A single arginine sits in a loop amid the helices of this site on a Pseudomonas type III secretion protein. Around it, the surface mixes aliphatic side chains and phenylalanines with polar and charged residues.

Target sequence: MSTNVSERWVQWWCCAWRDAHPEWRARFIDQSGLPPAICETLAIQRVDVFLKFAGVVFLQPPEPESHTLKWLSLDDSQSQLALSLVGRICSPEHPDSSVNDEYTPWCRSVAKALRPGLWLDSKSLDPRLLLGVWLGVSYWSRVRLYWSPNAVEESPLKVIAANTMACSRLQTLWPAVFWQVTEGMEIQHAG

The starting design is a helical minibinder of 65 residues: KLPPDLTLAILEAIYDAWKDKVENPSGSEEEVEMIKDQEKVILGLVKYLRKNHPEKVEEFKAHIQ

This is the structural model for those sequences.
């Protein structure tokens, strides 16, 4: 089983052009002015050009990293729910109609335990920034390509990452949220 | 309207791909058309850089040595 994890990791690390949000490709084609066929050839043969465009430093694949592997293992509905739960826990002021009311008591319990108001400014919280801090800059720079360019305002990321309490609390927050979205999915089968 | 460093990286990448095909031709009609398209792009990028960022042309010359 573990031998295919390394292959999938390398494929993920190296296939940034292929797996990125379509607006990354559209922006590259538009700003470069190159024919789309040549852009596709560049993405296959010179991935470094695309990565430079997207602001990702080209590095050889590191050993698989456990937090990033966990994030990549989620399907789209699980990842969307995870971000919504983090938003409910850490930014209760934001309207969050996408989270089922049955999660509300759980989110309140986690918020009481972690006290996000002590280590976050809730006015500007994008839960994806908390993901970026938990993963670390090297892995976040590729994970963020899932969203369109400029979808995540990244300027607060460094401030949060420098906060020792935030970093410590994220080590508890994310495993709890992963548990809820993977184990708690069975709660929705009450029928 | 890409930054000059990225424009140079694109030019270098297309040149390397073009050189490989010219030195190791398959002979297919698809490859011949790609080589022609690449040549047009290379020439256009060099002309652009010579006019707008001449220092990058010197960097390109160093790359192809």
């Amino acid at each position: 089983m573990s031998t295919n994890v390394s292959e999938r990791w390398v494929q993920w690390w190296c296939c940034a052009w292929r797996d990125a949000h379509p607006e990354w490709r559209a922006r590259f084609i538009d700003q470069s002015g190159l024919p789309p066929a040549i852009c596709e050839t560049l993405a296959i043969q010179r991935v470094d050009v695309f990565l430079k465009f997207a602001g990702v430093v080209f590095l050889q694949p590191p050993e698989p990293e456990s937090h990033t592997l966990k994030w990549l293992s989620l399907d789209d509905s699980q990842s969307q729910l995870a971000l919504s739960l983090v938003g409910r826990i850490c930014s209760p002021e934001h309207p969050d109609s996408s989270v089922n009311d049955e999660y509300t008591p759980w989110c309140r319990s986690v918020a009481k335990a972690l006290r996000p108001g002590l280590w976050l400014d809730s006015k500007s919280l994008d839960p994806r920034l908390l993901l970026g801090v938990w993963l670390g800059v090297s892995y976040w720079s590729r994970v963020r390509l899932y969203w369109s360019p400029n979808a995540v305002e990244e300027s607060p990321l460094k401030v949060i990452a420098a906060n020792t309490m935030a970093c410590s609390r994220l080590q508890t927050l994310w495993p709890a949220v992963f548990w809820q979205v993977t184990e708690g999915m069975e709660i929705q089968h009450a029928g | 309207k890409l930054p000059p460093d990225l424009t140079l990286a694109i030019l270098e990448a297309i040149y390397d791909a073009w050189k490989d095909k010219v030195e190791n031709p398959s002979g297919s009609e698809e490859e011949v058309e790609m080589i022609k398209d690449q040549e047009k792009v290379i020439l256009g990028l060099v002309k652009y850089l010579r006019k707008n960022h001449p220092e990058k042309v010197e960097e390109f010359k160093a790359h192809i040595q």

All structures and binding effects described here come from computation, not from experiment. The starting design has no reliable predicted placement on the target. Each mutant is ranked against the parent, meaning the best design up to that point.

Ala9Leu is predicted to make binding much stronger. With leucine at this position in its first helix, the binder takes up a defined pose, and the new side chain rests against target Val49 and Lys52. Leucine probably reaches nonpolar surface that a methyl group cannot, including the hydrocarbon stem of the lysine. This mutant becomes the parent.

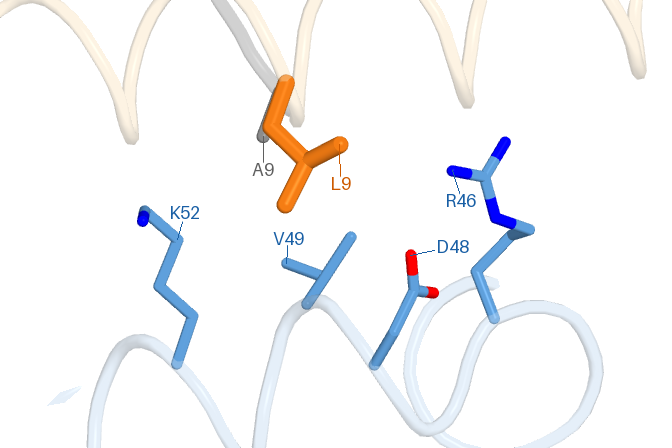
Ala9Leu, with the old side chain in gray, the new one in orange, and target Arg46, Asp48, Val49 and Lys52 in blue. Throughout, dashed lines are the polar contacts of just the one model drawn; the text follows the consensus of the predictions, so the two can differ.

Under Lys1Ser, predicted affinity holds about steady. Lysine at the tip of the binder's N-terminal loop only grazes target Gln31, and serine does the same, so length and charge seem to matter little here. The parent keeps Lys1.

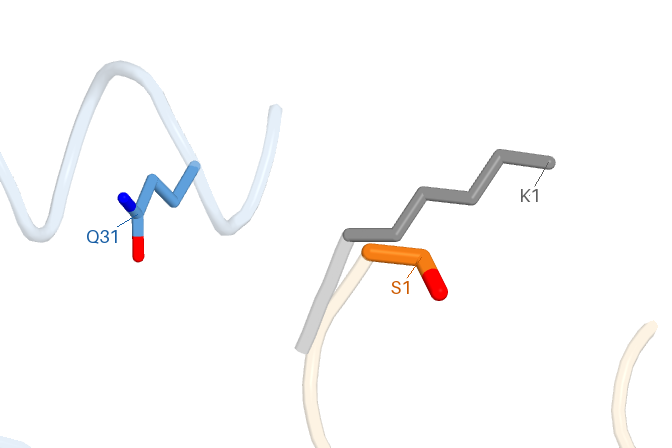
Lys1Ser beside target Gln31.

With Leu2Asn, affinity is expected to decrease sharply. In the parent, this loop leucine lies against target Gln31, Ser32 and Phe53, whereas the mutant cannot be placed with confidence. Asparagine is close to leucine in size, which suggests that its polar amide is a poor partner for the phenylalanine ring. Leu2 stays.

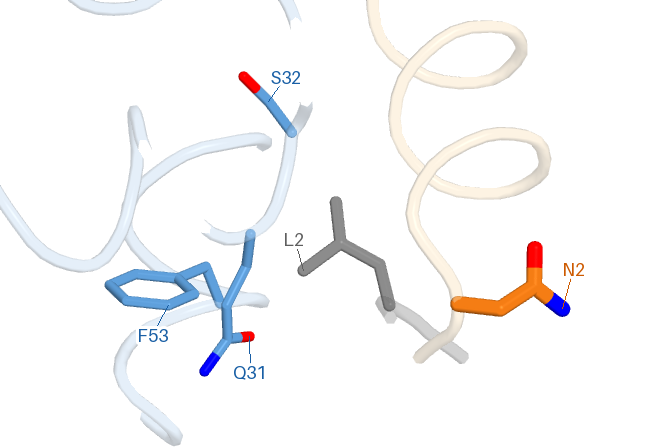
Leu2Asn with target Gln31, Ser32 and Phe53.

Ala13Glu gives what is predicted to be a far worse binder. The alanine, in the first helix, sits against target Arg46, and with glutamate there is no dependable pose. An acid might seem a natural partner for arginine, but the likely problem is that the helix lies too close to the target to fit a longer, charged side chain. The change is dropped.

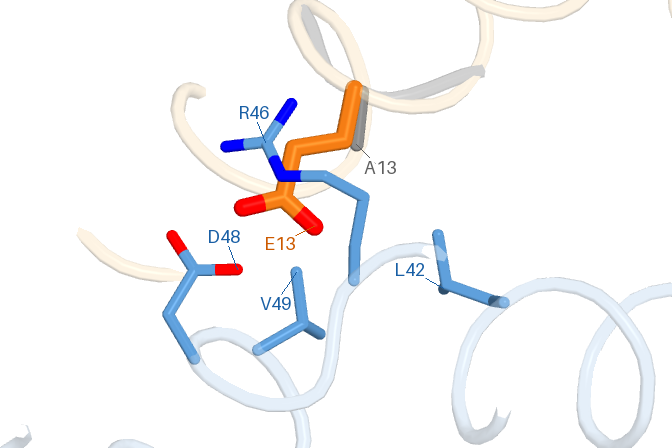
Ala13Glu laid onto the parent's pose, with target Leu42, Arg46, Asp48 and Val49.

With Leu6Tyr introduced, computed affinity falls steeply. Leu6, also in the first helix, nestles against target Lys52 and Phe53, and the tyrosine mutant has no well-defined binding mode. A rigid ring tipped with a hydroxyl may not fit the space that leucine fills. The parent is unchanged.

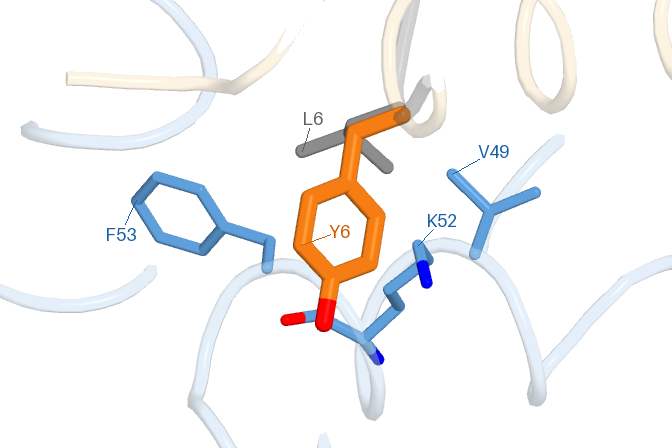
Leu6Tyr laid onto the parent's pose, with target Val49, Lys52 and Phe53.

As modelled, Leu2His makes binding much weaker. The leucine's contacts with target Gln31, Ser32 and Phe53 again give way to an uncertain placement. Histidine is flat and fairly polar, and it appears no better than asparagine as a substitute for an aliphatic side chain. Leucine is retained.

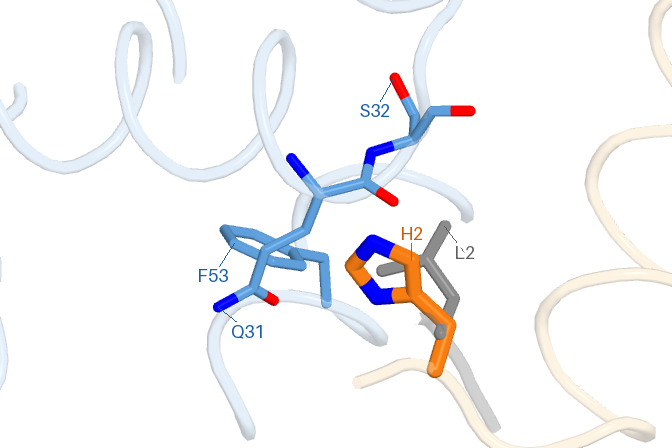
Leu2His laid onto the parent's pose, with target Gln31, Ser32 and Phe53.

Under Leu2Phe, Ile14Val and Asp37Tyr together, predicted affinity goes far down. In the parent, Leu2 meets target Gln31, Ser32 and Phe53, Ile14 in the first helix leans on target Ile38, and Asp37 in the second helix just brushes that same isoleucine. The mutant yields no trustworthy pose. A ring at position 2 could crowd the target, valine could leave a gap, and tyrosine adds bulk, but the loss cannot be assigned to any one change. None is carried forward.

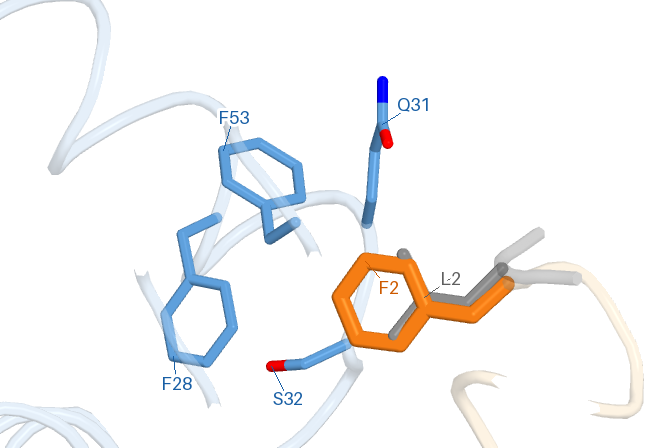
Leu2Phe with target Phe28, Gln31, Ser32 and Phe53.

With Leu9Ile, affinity is expected to decrease. Leucine touches both Val49 and Lys52 of the target, while isoleucine keeps only the lysine. The two side chains have the same atoms, so shape is the likely cause: isoleucine branches next to the backbone and carries less bulk at its far end. The parent keeps Leu9.

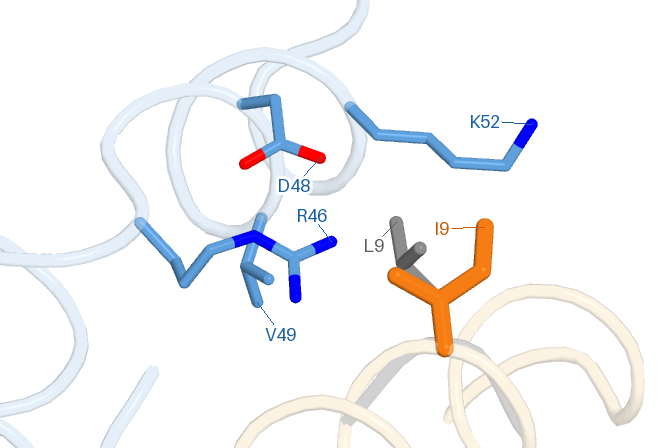
Leu9Ile with target Arg46, Asp48, Val49 and Lys52.

Gln38Arg comes out as a worse binder in the prediction. The glutamine, in the second helix, makes only glancing contact with target Ile38. Arginine skims both Ile38 and Thr41 without settling against either, and binder Val41 loses its contact with target Leu34. A long, charged side chain may disturb the helix where it meets this largely nonpolar patch. The change is not kept.

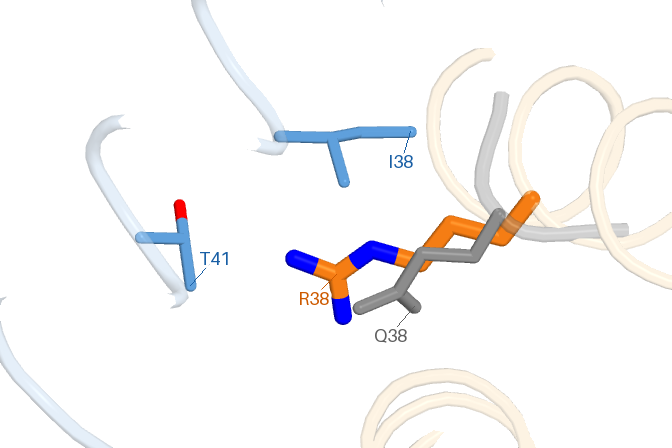
Gln38Arg with target Ile38 and Thr41.

With Ala13Tyr in place, modelled affinity drops a long way. Where alanine fits against target Arg46, tyrosine leaves the binder without a reliable pose. Glutamate and tyrosine differ in chemistry but are both much larger than alanine, so lack of room is the simplest reading of the two results. Ala13 stays.

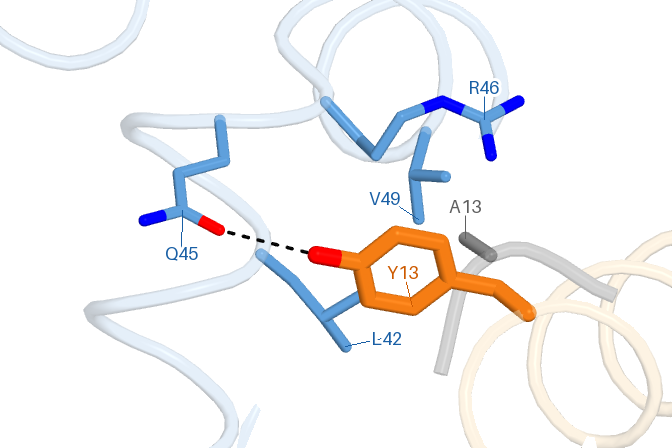
Ala13Tyr with target Leu42, Gln45, Arg46 and Val49.

Asp37Leu is predicted to strengthen binding. Aspartate hardly reaches target Ile38, whereas leucine sits against both Pro35 and Ile38. Replacing a carboxylate with hydrocarbon plausibly suits these nonpolar neighbours. The gain comes even though binder Ile10 loses contact with target Leu42, and binder Val41 with target Leu34. This mutant, carrying Ala9Leu and Asp37Leu, becomes the parent.

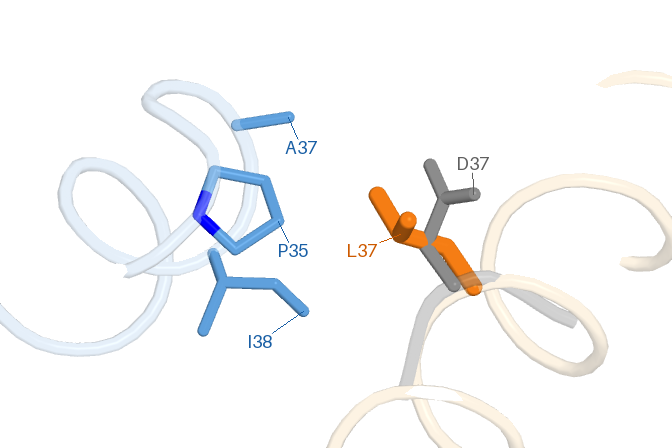
Asp37Leu with target Pro35, Ala37 and Ile38.

Under Lys1Ser on the new parent, computed affinity is essentially unchanged. Lysine here lightly touches target Gln31 and Ser32, and serine only Gln31. Such a marginal contact with Ser32 appears to be worth little, and the parent stands.

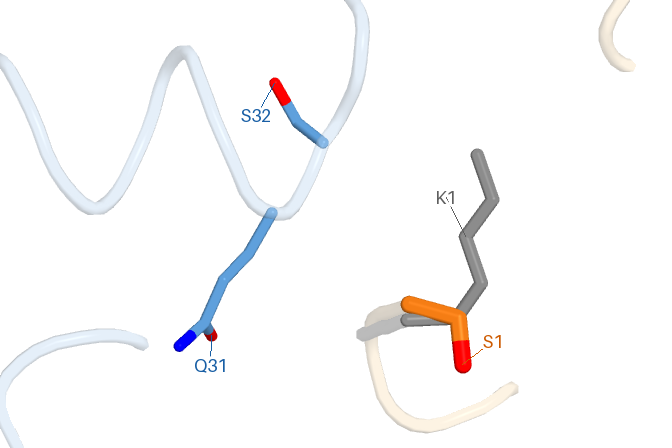
Lys1Ser with target Gln31 and Ser32.

With Leu9Tyr, Ala17Ile and Gln38Leu combined, affinity is expected to increase. Tyr9 keeps the leucine's contacts with target Val49 and Lys52, and it also lies against target Asp48 and forms a hydrogen bond to it. Further along the first helix, Ala17 scarcely meets target Gln45, while Ile17 fits against Thr41, Gln45 and Arg46. In the second helix, Leu38 rests on target Ile38, which the glutamine only brushes, and binder Val41 gains a contact with the same residue.

Each change could help by covering more of the target, but none is tested alone, so the credit belongs to the set. All three pass into the new parent.

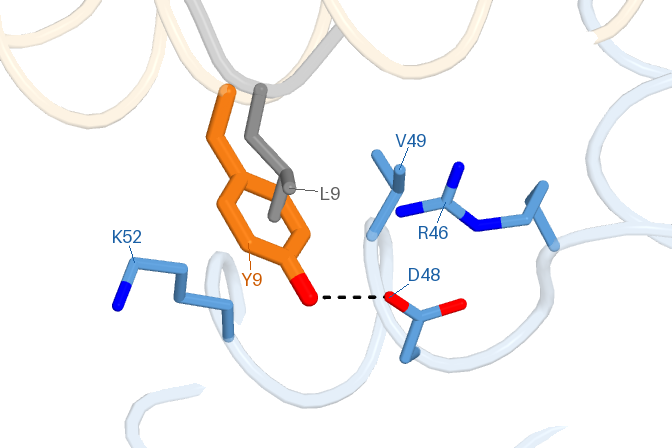
Leu9Tyr with target Arg46, Asp48, Val49 and Lys52.

Lys1Asn is predicted to be a roughly neutral change. In this parent, the backbone of Lys1 forms a hydrogen bond with the backbone of target Gln31, whereas asparagine makes only slight contact with that residue. A bond at a flexible chain end may contribute little, which would agree with the serine mutants. Lys1 remains.

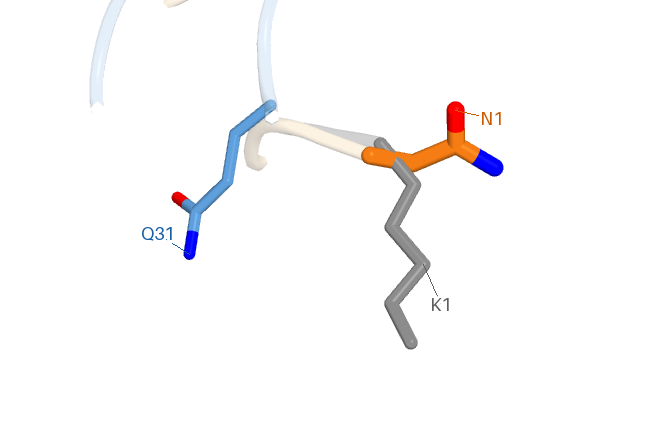
Lys1Asn beside target Gln31.

With Ile17His introduced, modelled affinity falls. Histidine still meets target Thr41 and Gln45 but gives up the isoleucine's contact with Arg46, and binder Val41 comes away from target Ile38. A branched aliphatic group probably matches the stem of the arginine better than a polar ring does. The parent keeps Ile17.

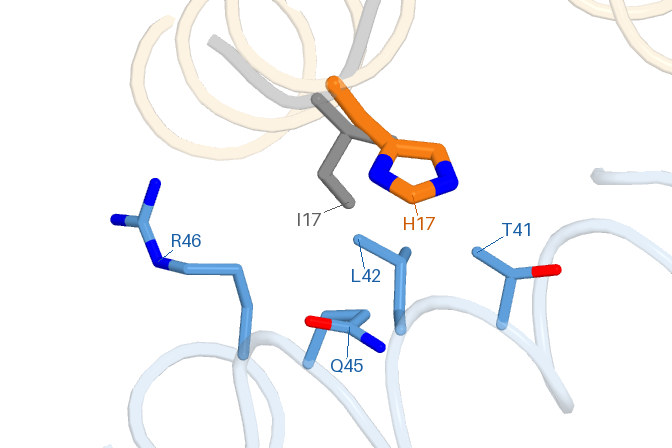
Ile17His with target Thr41, Leu42, Gln45 and Arg46.

By the prediction, Leu37Phe makes no real difference to binding. Phenylalanine covers target Pro35 and Ile38 as leucine does, although binder Met34 loses its contact with target Ala37. This patch seems to accept either an aliphatic or an aromatic nonpolar side chain. The parent keeps Leu37.

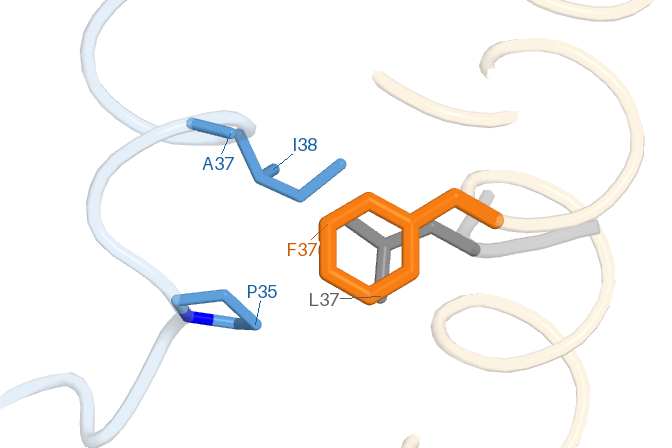
Leu37Phe with target Pro35, Ala37 and Ile38.

The best design of the series carries Ala9Tyr (by way of leucine), Ala17Ile, Asp37Leu and Gln38Leu. It ranks far above the starting design, and its interface is predicted with confidence.

Final sequence: KLPPDLTLYILEAIYDIWKDKVENPSGSEEEVEMIKLLEKVILGLVKYLRKNHPEKVEEFKAHIQ

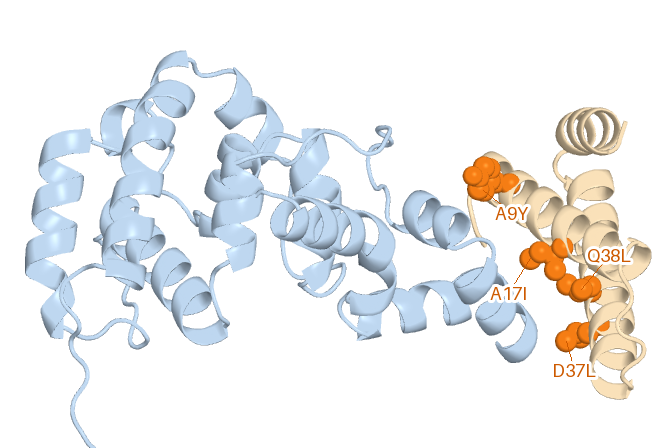
The whole final complex, with the target in pale blue, the binder in pale orange, and the side chains that differ from the start as orange spheres.

Against this target, the predictions favor a mostly nonpolar binder face built from the N-terminal loop and both helices. Near target Phe53, they favor leucine at binder positions 2 and 6. Position 9 does best with a side chain that reaches both Val49 and Lys52 of the target, either leucine or, in the best combination, a tyrosine that also bonds to Asp48. Around target Arg46, the preferred arrangement is a small residue at binder position 13 and a branched aliphatic one at 17. In the second helix, leucine or phenylalanine at 37 suits target Pro35 and Ile38, and the best design has another leucine beside it at 38.

Other binder residues support the final model without having been varied alone. Ile10 meets target Phe28 and Val49, Ile14 meets target Ile38 and Leu42, and Asp16 forms a salt bridge with target Arg46. Met34 rests on target Ala37, and Val41 on target Pro35 and Ile38. Position 1 accepts lysine, serine or asparagine about equally.

The predictions argue against polar replacements at binder position 2, tyrosine at 6, alanine or isoleucine at 9, large side chains at 13, histidine at 17, and charged residues such as Asp37 or Arg38 facing the nonpolar patch around target Ile38.